The target is the Activator of Hsp90 ATPase homologue 1/2-like C-terminal domain-containing protein from Leptospiraceae.

Target sequence: MNKQVLKVEKRISADPVRLFRAWLNVEDFSRWFLSGEMIGIDSVAMDPRPGGKFLINMTLDGKILPHEGEYITIDEPRKIVFTWRSHATENKDTLVTVTFSEVKASSTSNGLNEKPQTLVTLVHEELENDIQIKMHSQGWTNILEGLNYWMS

The starting design is a 68-residue minibinder: SRLRRRRRRAAREYRRFLIFLRELYEMMKRQGPDSPPYKELEDFIERLMDKFEKEFRELVEELEEEEQ

The predicted pose of the binder on its target:
């Protein structure tokens, strides 16, 4: 009854293919995902294909916090769908969809120096309460800020 | 300097994270389910707030001393 949908968006000045591939390349992913002093990454393993699994071991205050899932859809460069399970989902699978939509350039630029812009949209479904929404809203917002920084 | 820029960045990250932890803690106290996972999470968040508040204050003091 209380299942809720979270949506987080960010416009990033990079083409969709570059952004898409950053999500599925383990070396790049480890560099931009969650960049910050409070939450780190211990290790990342991924098998980025439909049915492949991933494990992201994050750290917070010396504790390892496993985040696990399975890729369901990998549709380059437009969409990645995967399950997401952690302490913050009470170890139940949830569903995340990331889409990369090309955005038309602002009319204020002269066109000669326009950079592609992409709207990155993350929709997180099957979260069960406001606490889970709050935790993931903050986490995904920080993650997309990190992706934006990585592309700059 | 590079060290000063790193410390300023760290201070902003501490501040943001502490604001988030405080908001989450207040949500749990107002709405807190009776189940053990939320109580354990609430206790964990409280310990993190105490620890990171102390670290944040130390960092801010270092930044203020460098401005002298």
């Amino acid at each position: 009854m209380n299942k809720q949908v979270l949506k987080v968006e960010k416009r990033i000045s990079a083409d969709p293919v570059r952004l898409f591939r950053a999500w599925l390349n383990v070396e790049d992913f480890s560099r931009w995902f969650l960049s910050g002093e409070m939450i780190g990454i211990d290790s990342v393993a991924m098998d980025p294909r439909p049915g492949g699994k991933f494990l992201i071991n994050m750290t917070l205050d010396g504790k390892i916090l496993p985040h696990e899932g399975e890729y369901i859809t990998i549709d380059e460069p437009r969409k990645i769908v995967f399950t997401w399970r952690s302490h913050a989902t009470e170890n139940k699978d949830t569903l995340v969809t990331v889409t990369f939509s090309e955005v038309k350039a602002s009319s204020t630029s002269n066109g000669l120096n326009e950079k592609p812009q992409t709207l990155v949209t993350l929709v997180h479904e099957e979260l069960e309460n406001d606490i889970q929404i709050k935790m993931h809203s903050q986490g995904w917002t920080n993650i997309l800020e990190g992706l934006n920084y990585w592309m700059s | 300097s590079r060290l000063r820029r790193r410390r300023r960045r760290a201070a902003r990250e501490y501040r943001r994270f502490l604001i988030f932890l405080r908001e989450l803690y207040e949500m749990m106290k107002r709405q807190g389910p009776d189940s053990p996972p939320y109580k354990e999470l609430e206790d964990f968040i409280e310990r993190l707030m105490d620890k990171f508040e102390k670290e944040f204050r130390e960092l801010v003091e270092e930044l203020e001393e460098e401005e002298q």

Its first helix lays Phe20, Leu24 and Met27 against a target helix bearing Ile131, Lys134 and Met135, while binder Ala10, Tyr14 and Phe17 meet the target loop containing Glu37 and Met38. Its second helix reaches target Leu60, Asp61 and Lys63. Nothing here is measured; all structures and outcomes are computed.

Each round is compared with the incumbent, the best design so far. All replacements are in the binder.

## Round 1

Q: Does A10S+F20H+L48K damage binding?

A: It does; predicted binding suffers badly. Binder Phe20 lies against target Lys134, Met135 and Gln138, and binder Leu48 against target Leu60 and Asp61. Polar replacements may suit these partly greasy surfaces poorly, but no reliable pose emerges to show it.

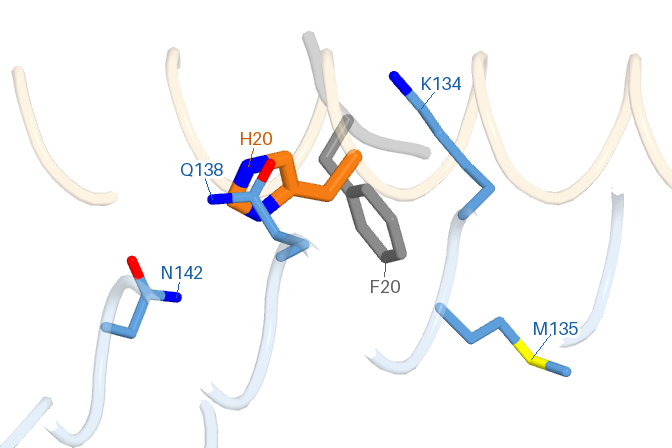
F20H overlaid on the earlier pose near target Lys134, Met135 and Gln138, with the old side chain gray, the new orange and target residues blue. In every panel, a dashed line is a polar contact in that particular model; the text goes by what most predictions agree on, which may be fewer bonds.

## Round 2

Q: What does A10G+E13D+K51L do to the interaction?

A: It loosens it greatly in the prediction, leaving the pose uncertain. Leucine cannot keep binder Lys51's salt bridge to target Asp61, and aspartate may fall short of the target Glu37 backbone, which binder Glu13 hydrogen-bonds. Glycine also tends to destabilize helices.

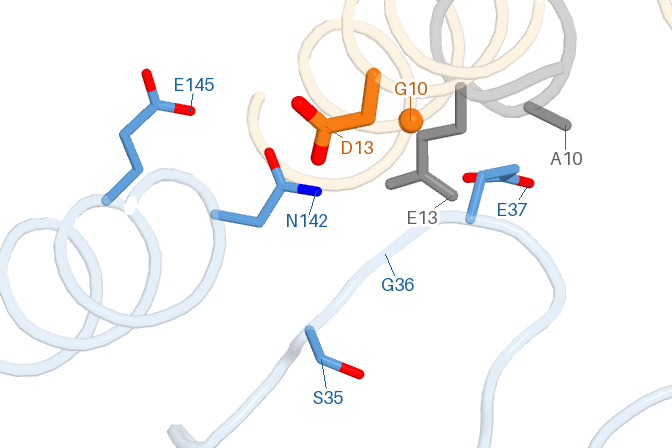
E13D and A10G beside target Ser35, Gly36 and Glu37.

## Round 3

Q: Should I expect F17Y+E23D+F52L to boost binding?

A: No, expect a steep decline, with no dependable pose. Both binder phenylalanines cover target Met38 and Leu60, where an added hydroxyl or a smaller side chain could disturb packing. Shortening binder Glu23 might also strain its salt bridge to target Lys134.

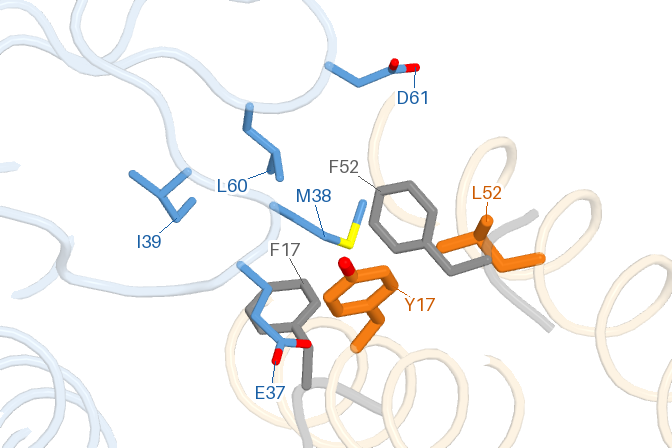
F17Y and F52L around target Met38 and Leu60.

## Round 4

Q: Does A10E+L48F+F52N improve binding, or is it a liability?

A: It's a major predicted liability. Binder Ala10 touches target Glu37, so glutamate there could bring repulsion. The other replacements reshape the nonpolar cover over target Leu60, though without a trustworthy pose the cause stays open.

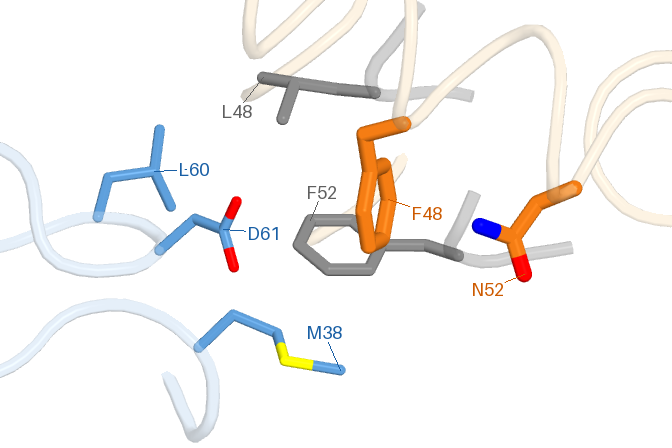
L48F and F52N near target Met38, Leu60 and Asp61.

## Round 5

Q: Will the target be bound less tightly after R9K+E23K+L24F?

A: Yes, far less tightly, the model predicts, and it settles on no pose. Reversing binder Glu23's charge plausibly turns attraction to target Lys134 into repulsion. Phenylalanine may also crowd binder Leu24's place against target Ile131 and Met135.

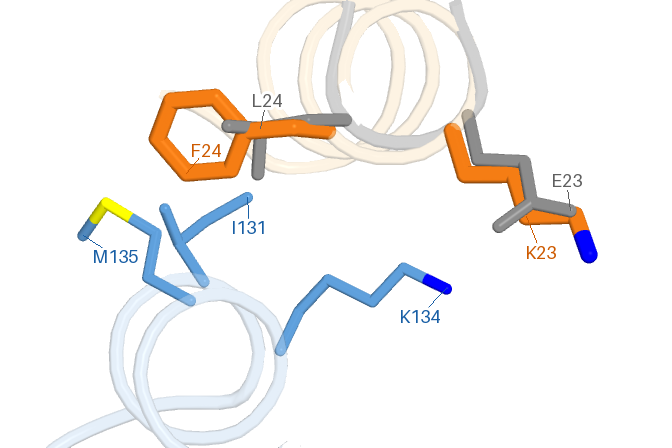
L24F and E23K overlaid on the earlier pose by target Ile131, Lys134 and Met135.

## Round 6

Q: Is L3Q+Y14L+F20Y a better binder, a worse one, or equivalent?

A: A worse binder, as computed. Binder Leu3 has no lasting target contact, but binder Tyr14 loses the ring that rests on target Met38, and position 20 gains a hydroxyl. The unresolved pose cannot separate their effects.

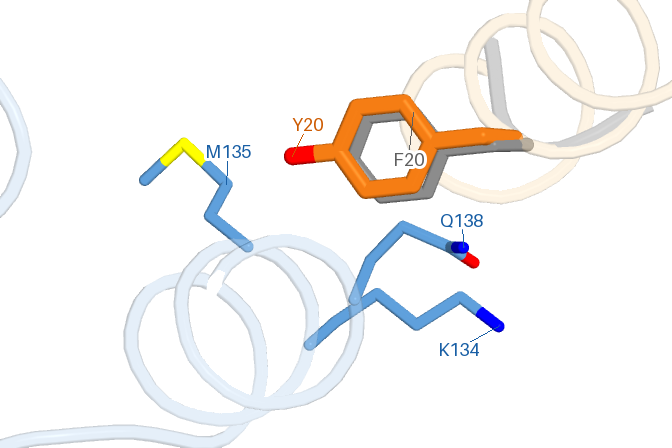
F20Y overlaid on the earlier pose beside target Lys134, Met135 and Gln138.

## Round 7

Q: Is F20L+L24F+K51E harmful to binding?

A: It is; modelled binding falls sharply and the placement becomes unclear. Swapping binder Phe20 and Leu24 keeps their greasiness but changes the shape facing target Met135. Glutamate at binder position 51 may meanwhile repel target Asp61, formerly a salt-bridge partner.

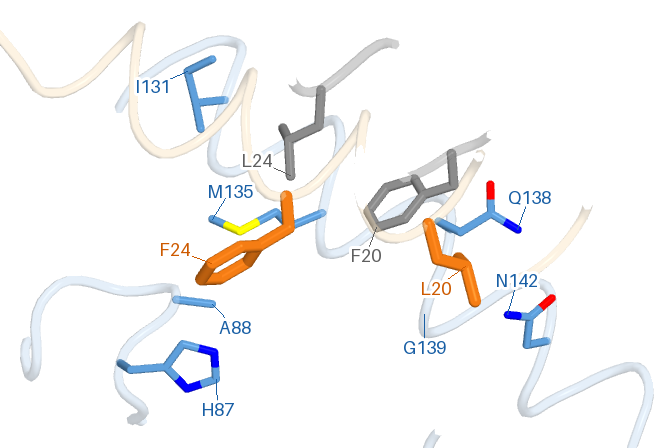
F20L and L24F overlaid on the earlier pose near target Ile131, Met135 and Gln138.

## Round 8

Q: What does R9V+L48Y+F52N do to the interaction?

A: Nothing notable; the predicted interaction holds in a shifted pose. Binder Asn52 gives up the phenylalanine's contacts with target Met38 and Leu60, but binder Tyr48 now rests on Met38, perhaps compensating. Binder Val9, like the arginine, only grazes target Tyr149. The starting design stays the incumbent.

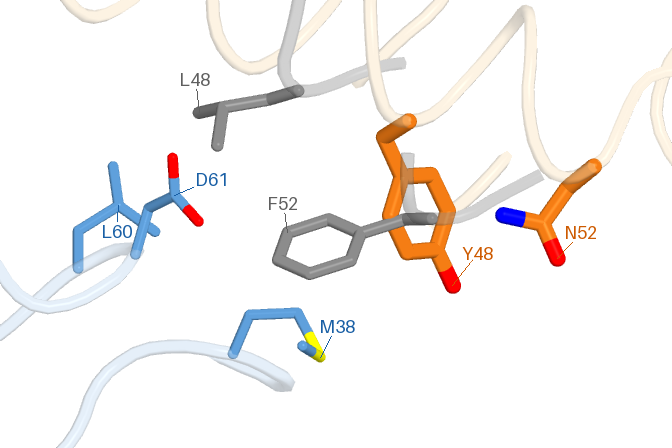
L48Y and F52N beside target Met38, Leu60 and Asp61.

## Round 9

Q: Should I expect a boost from R16K+L41I+F52K?

A: No, expect a large decline, with no credible pose. Lysine could preserve binder Arg16's pairing with target Glu145, but at position 52 it brings charge to nonpolar target Met38 and Leu60. Isoleucine's different branching may also alter binder Leu41's fit against target Met135.

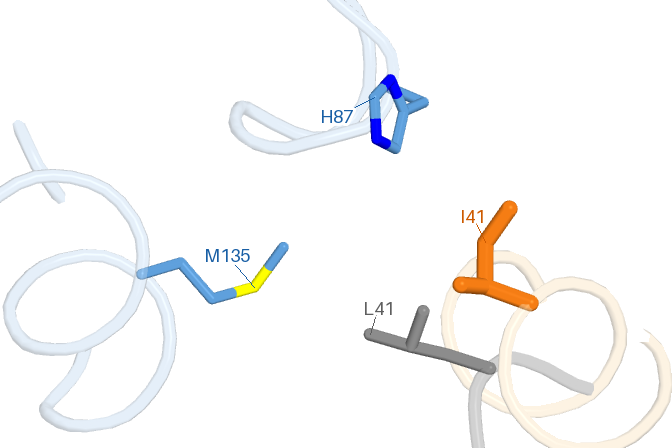
L41I near target His87 and Met135.

## Round 10

Q: Does R6K+L41W+L48N help binding, or is it a liability?

A: It's a serious liability in the prediction, which yields no firm pose. Tryptophan may be too bulky where binder Leu41 meets target Met135, and asparagine offers target Leu60 less nonpolar surface than binder Leu48 does.

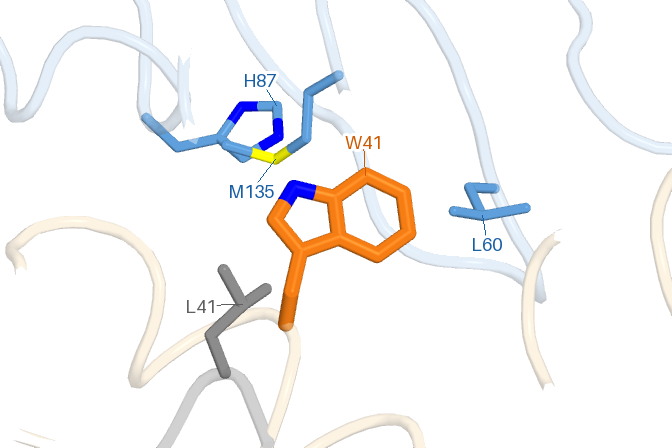
L41W overlaid on the earlier pose among target Leu60, His87 and Met135.

## Round 11

Q: Will E13T+F17W+L24V leave the target less tightly bound?

A: Yes, much less tightly, as modelled. Binder Phe17 grows beside target Met38 and Leu60, binder Leu24 shrinks beside target Ile131, and threonine may miss binder Glu13's hydrogen bond to the target loop. With the pose undetermined, any could contribute.

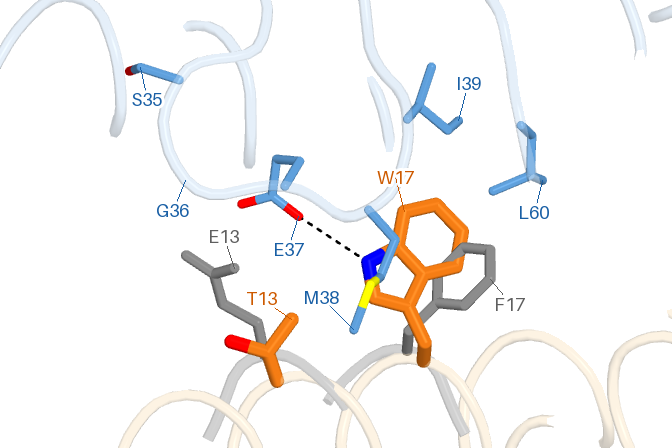
F17W and E13T near target Glu37, Met38 and Leu60.

## Round 12

Q: How does R9Y+A10M+E58K rate: better, worse or equivalent?

A: A better binder by prediction, and the new incumbent. Where arginine only brushes target Tyr149, binder Tyr9 packs against it and hydrogen-bonds to target Ser35. Binder Met10 keeps the contact with target Glu37, and binder Lys58 stays clear of the target.

Binder Arg5 and Arg6 gain hydrogen bonds to the backbones of target Tyr149 and Ser35, respectively. Better anchoring of this end of the helix may outweigh losses elsewhere, such as binder Phe17's contact with target Leu60. All three replacements carry forward.

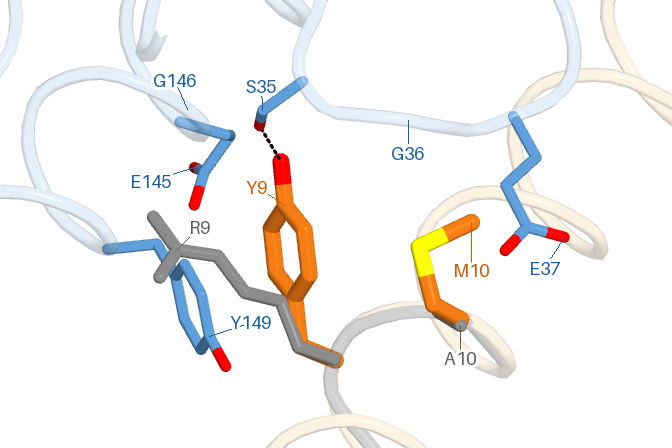
R9Y and A10M near target Ser35, Glu37 and Tyr149, with the old binder overlaid on the new pose.

## Round 13

Q: Does F17N+F20Y+E23D damage binding?

A: It does; computed binding suffers heavily. Binder Asn17 still touches target Met38 but loses Ile39. The pose shifts, with binder Tyr20 moving toward target Met38, Leu60 and His87, possibly into room left by the missing ring. Binder Asp23 keeps the salt bridge to target Lys134, but binder Arg5 and Arg6 lose their anchors.

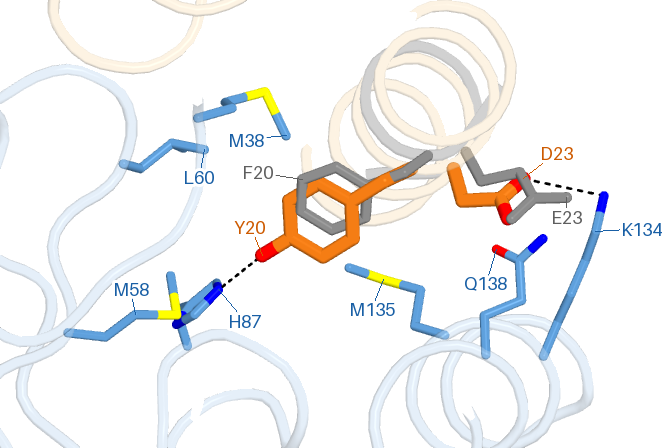
F20Y and E23D near target Met38, His87 and Lys134, with the old binder overlaid on the new pose.

## Round 14

Q: What does Y9F+M10K+D50N do to the interaction?

A: Little; the predicted interaction holds, and the incumbent stays. Binder Phe9 loses the tyrosine's contacts with target Ser35 and Tyr149, and binder Lys10 lets go of target Glu37. Binder Arg16 gains bonds to target Asn142 and Glu145, which may offset this. Binder position 50 remains out of contact.

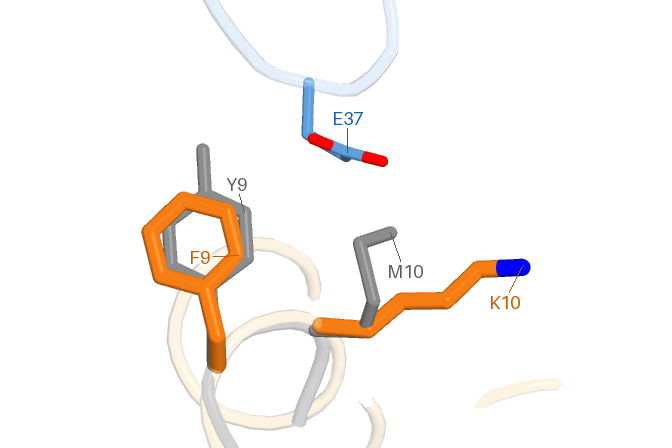
Y9F and M10K near target Glu37, with the old binder overlaid on the new pose.

## Round 15

Q: Should I expect R2E+Y14L+F20Y to strengthen binding?

A: No, expect a marked decline and an uncertain pose. Binder Arg2 holds no target residue. Y14L and F20Y recur together from round 6, so suspicion falls on that pair, perhaps through lost cover on target Met38, without singling out either.

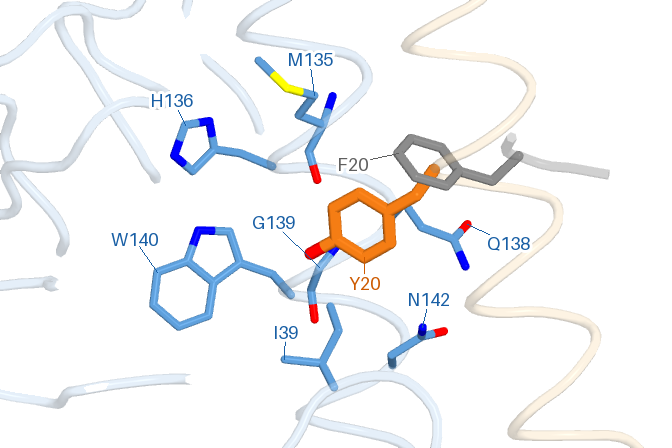
F20Y overlaid on the earlier pose near target Met135, Gln138 and Asn142.

## Round 16

Q: Is Y14G+F20H+L24A an improvement or a liability?

A: A large predicted liability, with no convincing pose. Binder Tyr14 touches target Met38, while binder Phe20 and Leu24 share target Met135. Shrinking all three probably strips away nonpolar surface that both methionines favor.

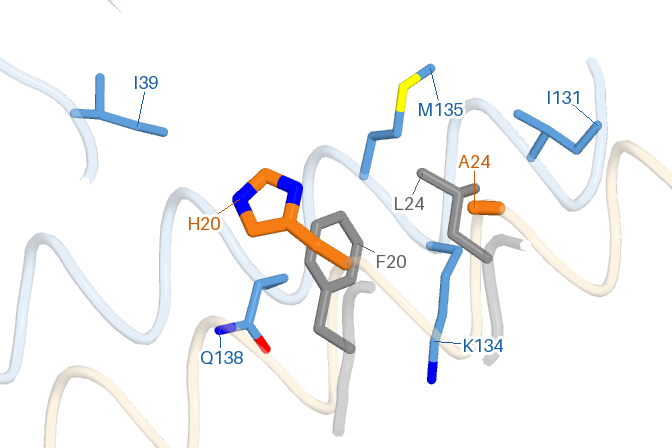
F20H and L24A overlaid on the earlier pose near target Lys134, Met135 and Gln138.

## Round 17

Q: Will the target be bound less tightly after E13Y+F20Y+K51A?

A: No, far more tightly in the prediction, and all three replacements enter the new incumbent. Binder Glu13 sits near the like charge of target Glu145; tyrosine removes that pairing and spreads across target Gly36, Glu37, Met38 and Asn142. Binder Ala51 trades the salt bridge with target Asp61 for contact with Met38.

Binder Tyr20 keeps the phenylalanine's partners, so the earlier setbacks involving F20Y seem to depend on context. Tyr13 is a plausible main contributor, but no variant isolates it.

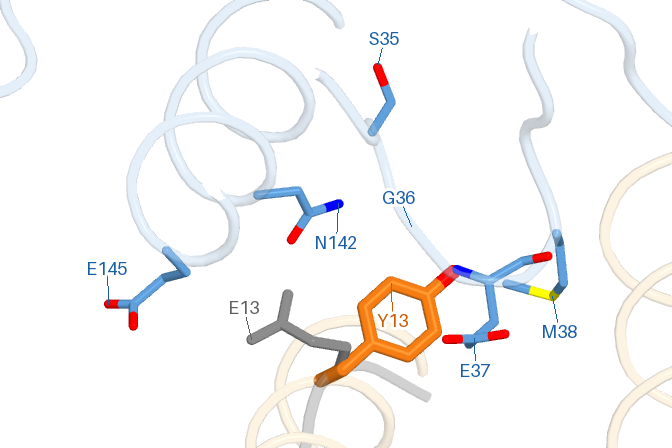
E13Y among target Gly36, Glu37, Met38, Asn142 and Glu145.

## Round 18

Q: Is F17N+D50N+K54R better, worse or equivalent?

A: A much worse binder, as modelled. Binder Asn17 hydrogen-bonds to target Asn142 but abandons the ring's packing on Met38. Binder Arg54 fails to keep the lysine's salt bridge to target Asp61. Removing binder Asp50's like charge near Asp61 evidently does not compensate.

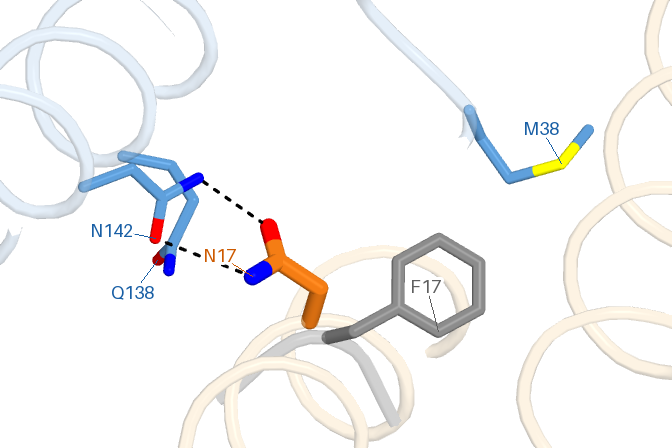
F17N near target Met38, Gln138 and Asn142.

## Round 19

Q: Does R6E+R16E+E55D damage binding?

A: It does; predicted binding suffers greatly. Binder Arg16 engages target Gln138, Asn142 and Glu145, whereas glutamate holds none of them, possibly repelled by Glu145. Binder Glu6 exchanges the salt bridge with target Glu37 for contact with Tyr149, while binder Asp55 still touches target Met38. Both charge reversals appear ill suited to this acidic stretch.

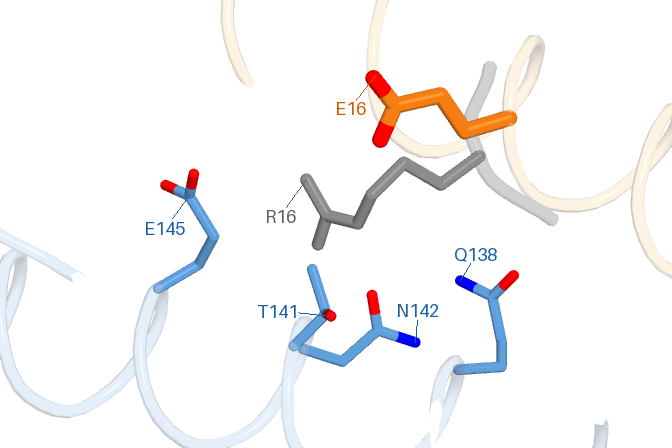
R16E near target Gln138, Asn142 and Glu145.

## What the target wants

The best design comes from round 17. It carries R9Y+A10M+E13Y+F20Y+K51A+E58K, has a confidently modelled interface and is predicted to bind far better than the start.

Final sequence: SRLRRRRRYMARYYRRFLIYLRELYEMMKRQGPDSPPYKELEDFIERLMDAFEKEFRKLVEELEEEEQ

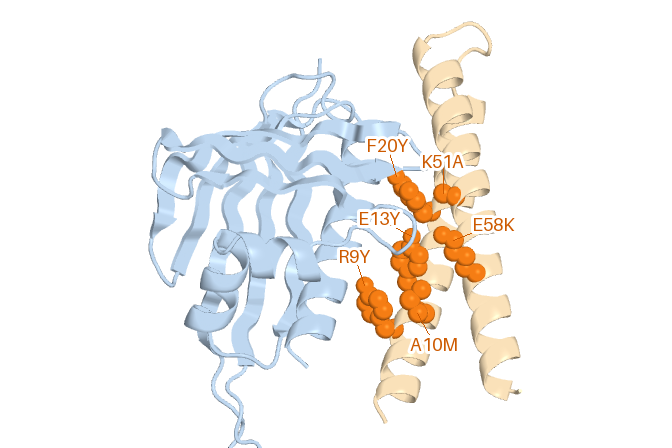
The final complex, with the target pale blue, the binder pale orange and side chains that differ from the start as orange spheres.

The predictions favor an aromatic face along the binder's first helix: Tyr9 on target Tyr149, Tyr13 between target Met38 and Asn142, Phe17 on target Met38, and a ring at position 20 against target Met135 and Gln138. Nonpolar binder Met27, Leu41, Phe44 and Leu48 cover target Ile131, Met135 and Leu60. Binder positions 9, 10 and 52 show some tolerance when neighbors change too.

Charge is favored where it complements the target: binder Arg6 with target Glu37, binder Arg16 near target Glu145, binder Glu23 with target Lys134, and binder Lys54 with target Asp61.

The predictions discourage acids facing target Glu37 or Glu145, a positive charge facing target Lys134, and small or polar side chains in place of the binder's rings at 14, 17 and 20. Because replacements always come in groups, these preferences are inferences about combinations.